Mutating a minibinder against a Phaseolus S-protein homolog

The target is an S-protein homolog from Phaseolus.

Target sequence: MCSLGRRVVIQWVFMAVLLSLAENGISVDLQVEVTNALSGNVDLTVYCNNIEPTKHVLRYGDSYQWDYSGNVSATETPFLCYFQWGDLEPHYYDLVVPLWDFECKVHCQYFIREGGPCKYYSTNLICFPWN

Starting minibinder: QKTAYEYVKEIFKEFISIVAEKGGGYISKEDYKAFKEAFKAIKDADKKDAKKTAESFKKYIKSLA

The two are predicted to dock like this:
Amino acid sequence: MCSLGRRVVIQWVFMAVLLSLAENGISVDLQVEVTNALSGNVDLTVYCNNIEPTKHVLRYGDSYQWDYSGNVSATETPFLCYFQWGDLEPHYYDLVVPLWDFECKVHCQYFIREGGPCKYYSTNLICFPWN
Amino acid sequence: QKTAYEYVKEIFKEFISIVAEKGGGYISKEDYKAFKEAFKAIKDADKKDAKKTAESFKKYIKSLA
């Protein structure tokens, strides 16, 4: 009886410790880059908080990049952005999210397509939905 | 020993392989939301209910299917 309860308690304590270690945000020092990968040779307008200037217009195939040094967590992403082209409604996406962007060691690049921002994970291009 | 953060990264890497092979490289809104909720729950669960912690892991594993 007691040995079963002790093993279950040990398992739960171990799991709780593992989860508490994941609670902390991570400190990063990296270059963020946004690339206009839209089809149809159209301009991309990018608005982000915490970048200067806040508004950027990227011609087809052009990029804008900036440096970030600070903390990132699941609930405190540094850049709230929206993206607009043509006469369409703006599309929203938070840049530099630890769960998706853990592969960004020095350089974090987003290719903006109509369906959403895309990133390379090794040789695989993976596209995320708009918010 | 792996940290919880390293464990989560390994699970996400497996998910990326599934999306590349099965989903044509596109993450659905449902899966994206599920991953965001799982990550938030892992971050939030450390000092509370052990059952809630276990449910967060089960939910996260289910989102990989």
């Amino acid at each position: 009886m007691c040995s079963l309860g002790r093993r279950v308690v040990i398992q739960w304590v171990f799991m709780a410790v593992l989860l508490s270690l994941a609670e902390n945000g991570i400190s990063v020092d990296l270059q963020v880059e946004v690339t206009n990968a839209l089809s149809g040779n159209v301009d991309l307008t990018v608005y982000c908080n915490n970048i200067e200037p806040t508004k950027h217009v990227l011609r087809y195939g052009d990029s804008y990049q900036w440096d970030y040094s600070g903390n990132v967590s699941a609930t405190e992403t540094p850049f709230l952005c929206y993206f607009q082209w043509g006469d369409l409604e703006p599309h929203y996406y938070d840049l530099v999210v630890p769960l998706w962007d853990f592969e960004c060691k020095v350089h974090c690049q987003y290719f903006i397509r109509e369906g959403g921002p895309c990133k390379y994970y090794s040789t695989n291009l993976i596209c995320f939905p708009w918010n | 020993q792996k940290t919880a953060y390293e464990y989560v990264k390994e699970i996400f890497k497996e998910f990326i392989s599934i999306v590349a092979e099965k989903g044509g490289g596109y993450i659905s809104k449902e899966d994206y939301k599920a991953f965001k909720e799982a990550f938030k729950a892992i971050k939030d669960a450390d000092k509370k209910d052990a059952k809630k912690t276990a449910e967060s892991f089960k939910k996260y594993i289910k989102s990989l299917a």

All structures and binding outcomes here are computer predictions, not measurements.

Problem: What happens when the binder's third helix takes two mutations, threonine 53 to methionine and phenylalanine 57 to valine?

Solution: The pair underperforms the starting design in silico. Neither original residue has a steady contact with the target, and the variant cannot be placed reliably. The cost may lie in the binder's own fold, but the contacts do not explain it.

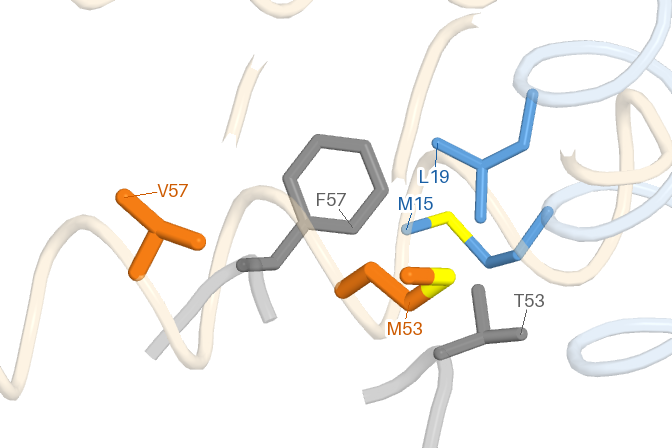
Threonine 53 to methionine and phenylalanine 57 to valine, overlaid on the earlier pose, with old side chains gray, new ones orange and target Met15 and Leu19 blue. In every panel, a dashed line is a polar contact in that particular model; the description keeps to bonds found in a majority of the models.

Problem: How does phenylalanine 35 to arginine, in the second helix, fare?

Solution: Predicted affinity falls sharply. Phe35 only grazes target Trp100, yet with arginine no dependable binding pose emerges. A positive charge is probably hard to accommodate in this largely nonpolar spot.

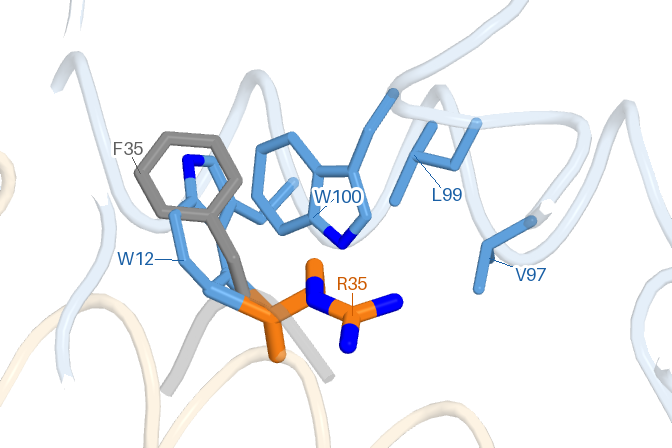
Phenylalanine 35 to arginine, with target Trp12, Val97, Leu99 and Trp100.

Problem: What about alanine 20 to isoleucine in the first helix, with alanine 45 to valine in a loop?

Solution: The combination is computed to be unfavorable. Ala20 rests against target Asn124, while Ala45 has no lasting target contact. Isoleucine may be too bulky here, but the variant's placement is uncertain and neither mutation is tested alone.

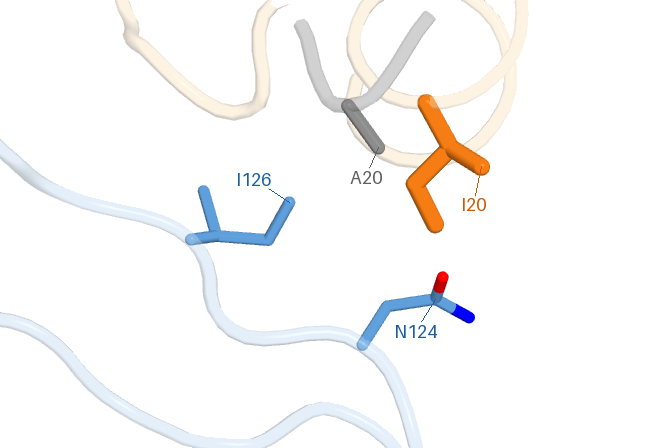
Alanine 20 to isoleucine, with target Asn124 and Ile126.

Problem: What follows from tyrosine 32 to tryptophan and phenylalanine 39 to leucine, both in the second helix?

Solution: Predicted affinity rises greatly, and this variant becomes the current lead. Tyr32 touches target Tyr93, Trp100, Phe128 and Pro129 and hydrogen-bonds to Trp100. Trp32 gives up that bond and the Tyr93 contact but keeps the rest. Position 39 moves from target Ala74 and Leu99 to Trp100, and as the pose shifts, binder Val8 and Lys9 also reach Trp100. Closer nonpolar packing around this target ring plausibly explains the gain, though neither mutation can claim it alone.

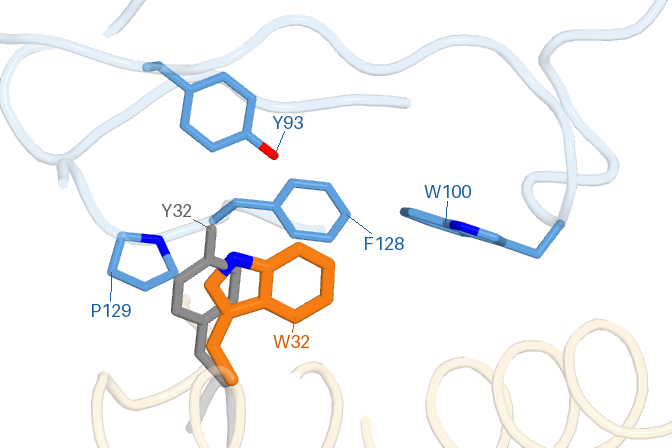
Tyrosine 32 to tryptophan in the new pose, with target Tyr93, Trp100, Phe128 and Pro129.

Problem: How does the current lead respond to lysine 40 to leucine, in the second helix?

Solution: The variant is inferior by the score. Lys40 has no steady target partner, whereas Leu40 reaches target Thr75 and Leu99. However, the binder shifts, its Val8 and Lys9 leave target Trp100, and Lys9 ends up near the like charge of target Lys105. These changes seem to outweigh the added hydrophobic contact.

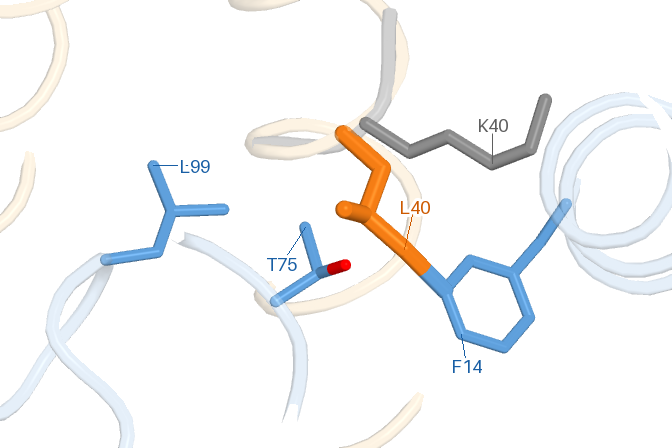
Lysine 40 to leucine in the new pose, with target Phe14, Thr75 and Leu99.

Problem: What does adding a hydroxyl, through phenylalanine 35 to tyrosine, do?

Solution: It is computed to be strongly unfavorable. Either ring lies against target Trp100, but the pose moves: binder Val8 and Lys9 lose Trp100, while Val8 and Leu39 pick up target Leu99. The hydroxyl finds no hydrogen bond to the target, which may make it costly to bury in this arrangement.

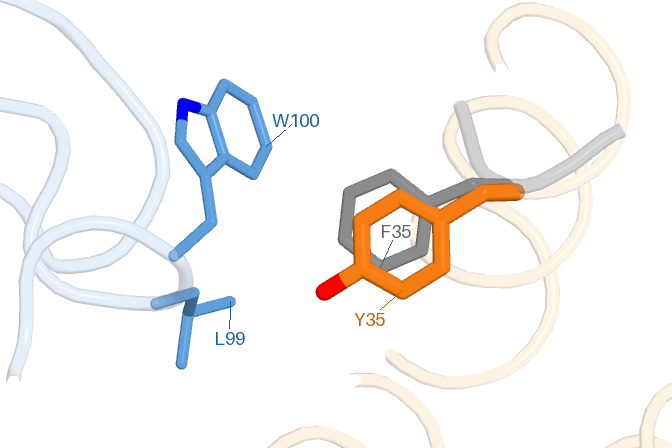
Phenylalanine 35 to tyrosine, with target Leu99 and Trp100.

Problem: What comes of phenylalanine 12 to glycine in the first helix, plus isoleucine 27 to valine in the following loop?

Solution: Predicted affinity is about unchanged, so the current lead stays. Phe12 contacts target Trp100, Asp101, Phe102, Tyr121 and Phe128, while glycine only brushes Trp100 and Phe102. Val27 keeps the backbone hydrogen bond to target Cys127 and the contact with Phe128, but loses Ile126 and Pro129. New contacts, including binder Val8 with target Ala74 and Leu99, may compensate.

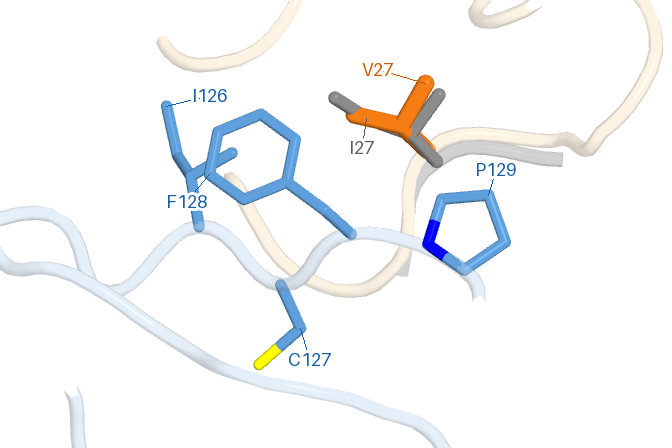
Isoleucine 27 to valine, with target Ile126, Cys127, Phe128 and Pro129.

Problem: And phenylalanine 12 to glycine by itself?

Solution: It is roughly level with the current lead in silico and is not kept. The ring's contacts again largely vanish, while binder Tyr5 gains a hydrogen bond to the backbone of target Gly25 and binder Val8 meets target Ala74. The contacts do not fully explain such tolerance. Comparison with the previous trial suggests that valine at 27 costs little, at least alongside Gly12.

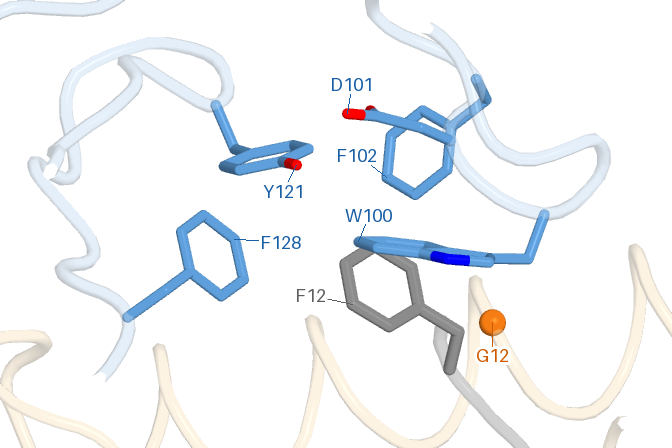
Phenylalanine 12 to glycine, with target Trp100, Asp101, Phe102, Tyr121 and Phe128.

Problem: Where do tyrosine 26 to isoleucine in the loop and threonine 53 to isoleucine in the third helix take the design?

Solution: Predicted affinity falls. Tyr26 lies against target Gly115 and Cys127, whereas Ile26 hardly reaches Cys127, and the binder adopts a different pose. Position 53 makes no steady target contact in either form. The lost ring, an effect within the binder, or both could be responsible.

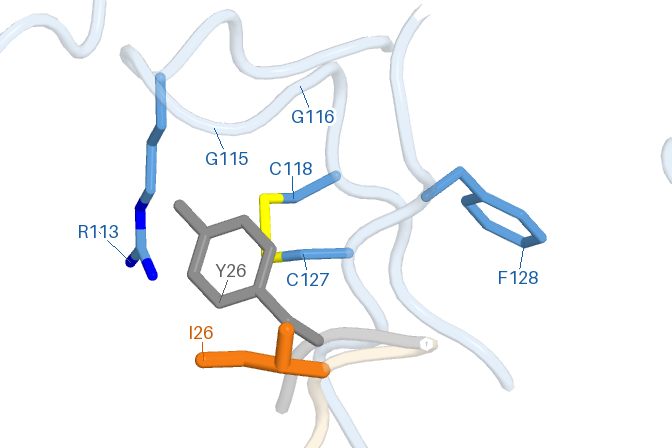
Tyrosine 26 to isoleucine, with target residues including Arg113, Gly115 and Cys127.

Problem: What is the effect of valine 8 to isoleucine in the first helix, with lysine 47 to glutamate in the third?

Solution: The pair outperforms the current lead in silico and is carried forward. Val8 sits against target Trp100, while Ile8 lightly touches Leu99. Position 47 has no steady target contact with either charge. The contacts offer no clear explanation, and the two effects cannot be separated.

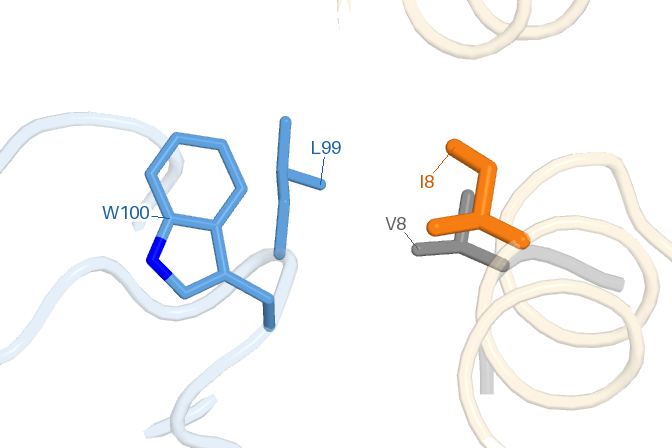
Valine 8 to isoleucine, with target Leu99 and Trp100.

Problem: How do phenylalanine 12 to leucine and, in the second helix, lysine 29 to tyrosine fare together?

Solution: The variant is far inferior by the score. Leu12 retains target Trp100 and Phe102 but loses Tyr121 and Phe128, and position 29 touches target Pro129 either way. Since glycine at 12 is tolerated in the previous lead, losing the ring is an incomplete explanation. Leucine's branched shape or the new tyrosine may matter.

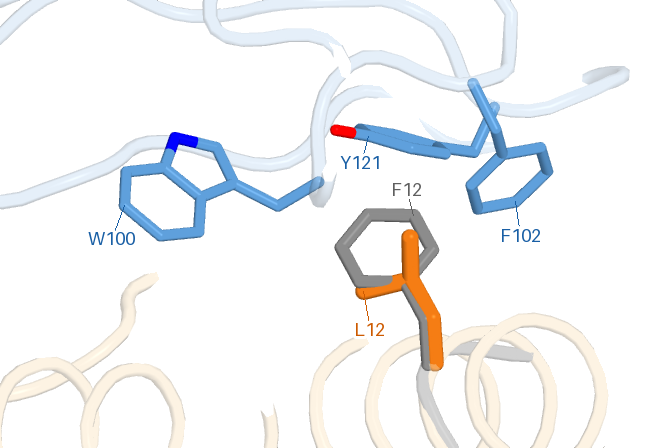
Phenylalanine 12 to leucine in the new pose, with target Trp100, Phe102 and Tyr121.

Problem: What if isoleucine 27 to leucine accompanies lysine 29 to alanine?

Solution: Predicted affinity falls steeply. Leu27 keeps the backbone bond to target Cys127 and the contacts with Ile126 and Phe128, but loses Pro129, which binder Ala29 still touches. The binder also docks differently. Altered branching at 27 or the shortened, uncharged side chain at 29 could unsettle this edge of the interface.

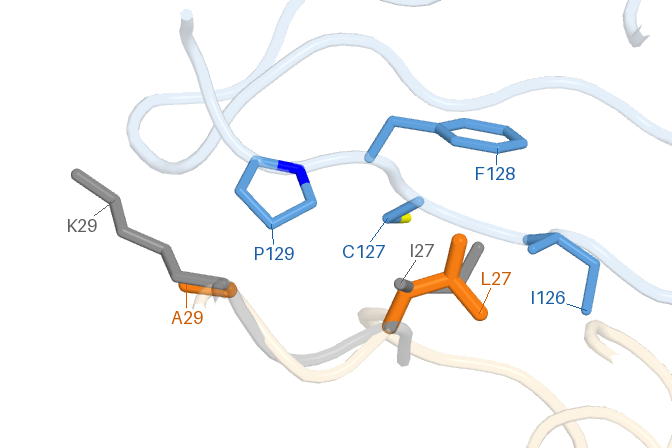
Isoleucine 27 to leucine and lysine 29 to alanine in the new pose, with target Ile126 through Pro129.

Problem: How does the first helix take phenylalanine 12 to isoleucine and valine 19 to proline?

Solution: These mutations are computed to be highly unfavorable. Of the target partners of Phe12, Ile12 keeps only Phe102. Pro19 still meets target Ile126, but binder Ile27 loses target Pro129. Proline lacks the backbone hydrogen-bond donor a helix uses, so distortion is plausible, although Ile12 may contribute.

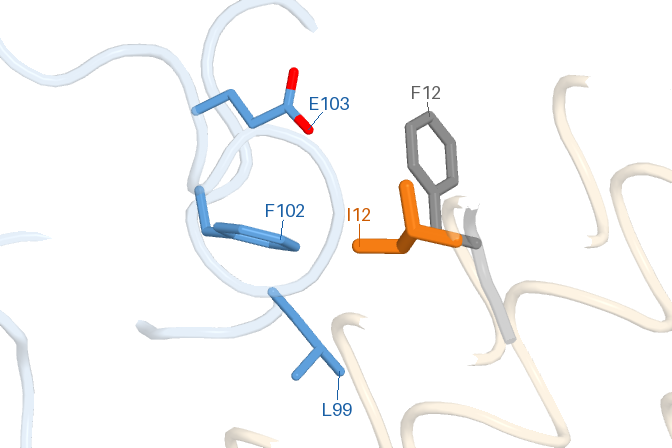
Phenylalanine 12 to isoleucine in the new pose, with target Leu99, Phe102 and Glu103.

Problem: What does phenylalanine 35 to tyrosine do in the current lead?

Solution: Predicted affinity rises, and the mutation is kept. The ring stays against target Trp100, and Tyr35 adds a hydrogen bond to the backbone of target Leu99. The same mutation is strongly unfavorable in silico without binder Ile8 and Glu47, so the background matters. That pair may position the hydroxyl where it can find a partner.

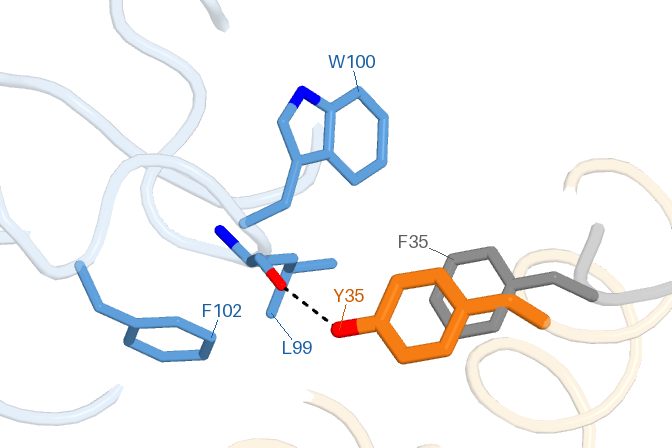
Phenylalanine 35 to tyrosine, with target Leu99, Trp100 and Phe102.

Problem: What results from tyrosine 26 to isoleucine combined with tryptophan 32 to tyrosine?

Solution: The pair is about equal by the score, and the current lead stands. Ile26 loses the hydrogen bond that Tyr26 makes to target Arg113 and only skims Cys127. Tyr32 keeps target Phe128 and Pro129 and trades Trp100 for a hydrogen bond to Tyr93. That bond and new contacts elsewhere, such as binder Lys40 with target Trp100, may offset the losses.

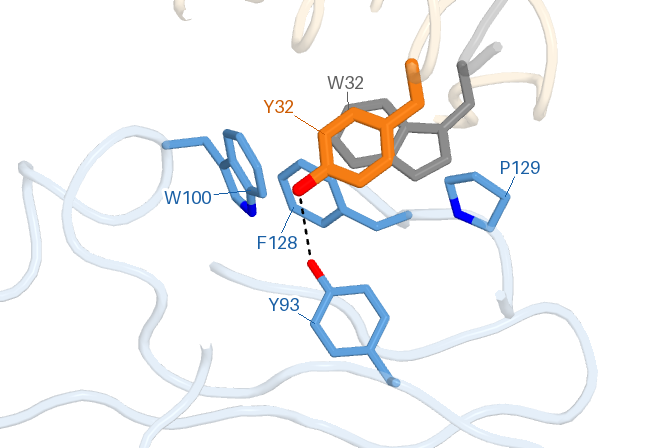
Tryptophan 32 to tyrosine, with target Tyr93, Trp100, Phe128 and Pro129.

Problem: What about glycine 25 to alanine in the loop and leucine 39 to glutamine in the second helix?

Solution: The variant underperforms in silico. Position 25 keeps its backbone bond to target Cys127. Gln39 still touches target Trp100 but loses Leu99, and binder Tyr5 and Lys9 leave target Phe102. A polar amide probably suits this hydrophobic patch less than leucine does, though alanine might also strain the loop.

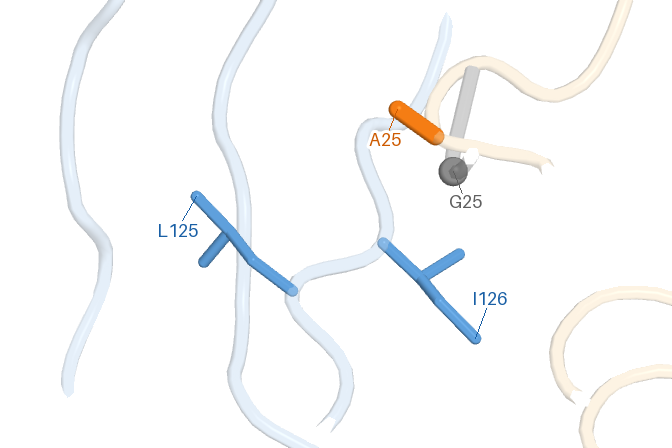
Glycine 25 to alanine, with target Leu125 and Ile126.

Problem: How does the interface respond to isoleucine 27 to lysine and tyrosine 35 to aspartate?

Solution: Predicted affinity falls a long way. The variant has no trustworthy pose, so its contacts are unknown. Ile27 normally meets target Ile126, Phe128 and Pro129, and binder Tyr35 leans on target Trp100. Putting charges against these nonpolar surfaces is the likely cost, with each mutation's share unresolved.

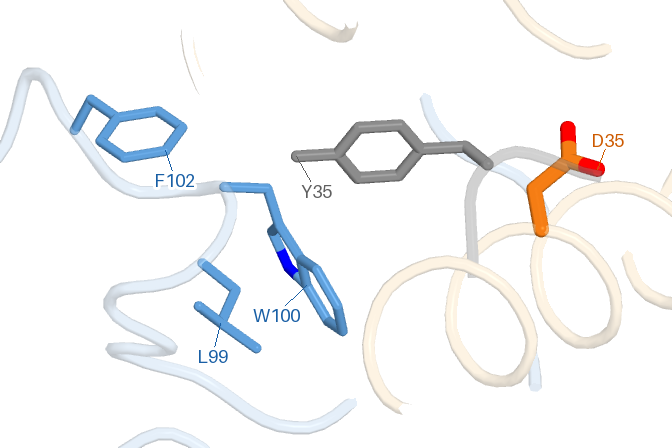
Tyrosine 35 to aspartate, overlaid on the earlier pose, with target Leu99, Trp100 and Phe102.

Problem: What do lysine 9 to asparagine and isoleucine 16 to leucine do in the first helix?

Solution: They underperform by a wide margin in silico. Both positions keep their target partners, Phe102 for position 9 and Tyr121 and Ile126 for position 16. Yet the pose shifts, and binder Tyr5, Ile8 and Ala20 lose target Phe102, Leu99 and Asn124, respectively. Asparagine's weaker helix preference or leucine's different shape may change how the helix sits.

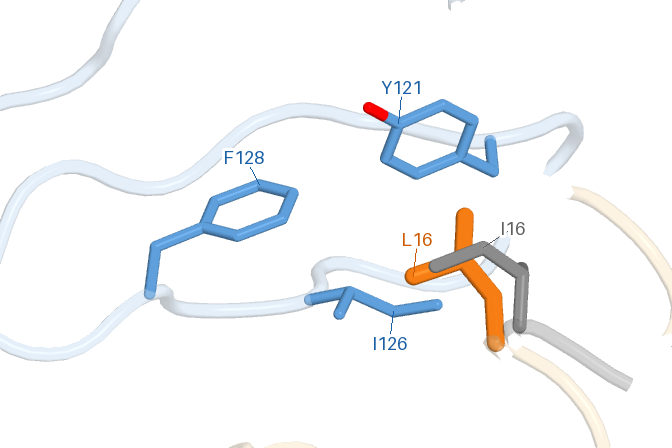
Isoleucine 16 to leucine in the new pose, with target Tyr121, Ile126 and Phe128.

Problem: What happens with lysine 9 to proline alone?

Solution: It is computed to be unfavorable. Position 9 switches from target Phe102 to Trp100, binder Tyr5 and Ile8 lose target Phe102 and Leu99, and the hydrogen bond from binder Tyr35 to Leu99 disappears. Proline may distort the first helix enough to disturb contacts made by the second.

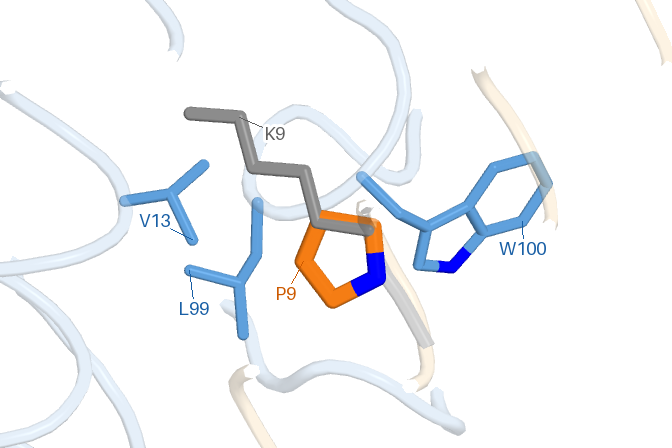
Lysine 9 to proline in the new pose, with target Val13, Leu99 and Trp100.

The best design overall carries valine 8 to isoleucine, tyrosine 32 to tryptophan, phenylalanine 35 to tyrosine, phenylalanine 39 to leucine and lysine 47 to glutamate. It far outperforms the starting design in silico, and its interface is predicted with confidence.

Final sequence: QKTAYEYIKEIFKEFISIVAEKGGGYISKEDWKAYKEALKAIKDADEKDAKKTAESFKKYIKSLA

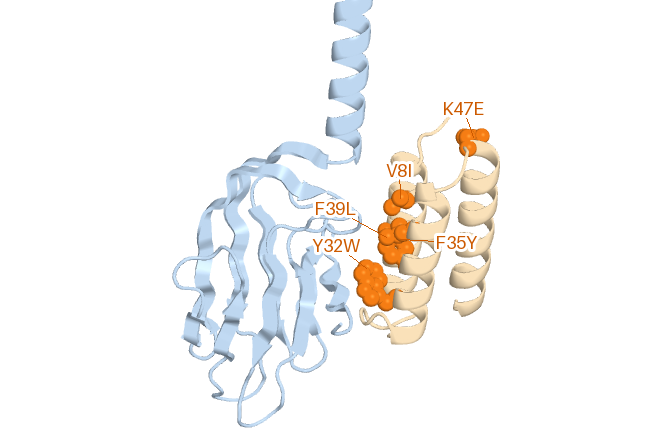
The final complex, with the target pale blue, the binder pale orange and side chains that differ from the start as orange spheres.

The predictions favor a binder that surrounds target Leu99 and Trp100 with aromatic and aliphatic side chains. On the binder, that means a large aromatic at 32, also reaching target Phe128 and Pro129, together with leucine at 39 and a ring at 35. Tyrosine is preferred at 35 only in the setting where it hydrogen-bonds to the target backbone.

Along the target strand, the favored design uses backbone hydrogen bonds from binder Gly25 and Ile27 to target Cys127, with a beta-branched hydrophobic side chain at 27 and binder Tyr26 bonded to target Arg113. In the first helix, Ile8 meets target Leu99, Tyr5 and Lys9 cover target Phe102, and Ile16 and Val19 supply nonpolar surface for target Ile126. Binder Phe12 touches several target aromatics, yet glycine there is computed to be neutral in an earlier lead, so broad contact does not prove a residue essential.

The predictions argue against charges at the nonpolar contacts, especially binder position 35, against proline in the first helix, and against leucine at 40. Changes at 16, 20, 29 and 53 also deserve caution, although they appear only in paired mutations. Even a conservative swap is best judged in the design that will carry it.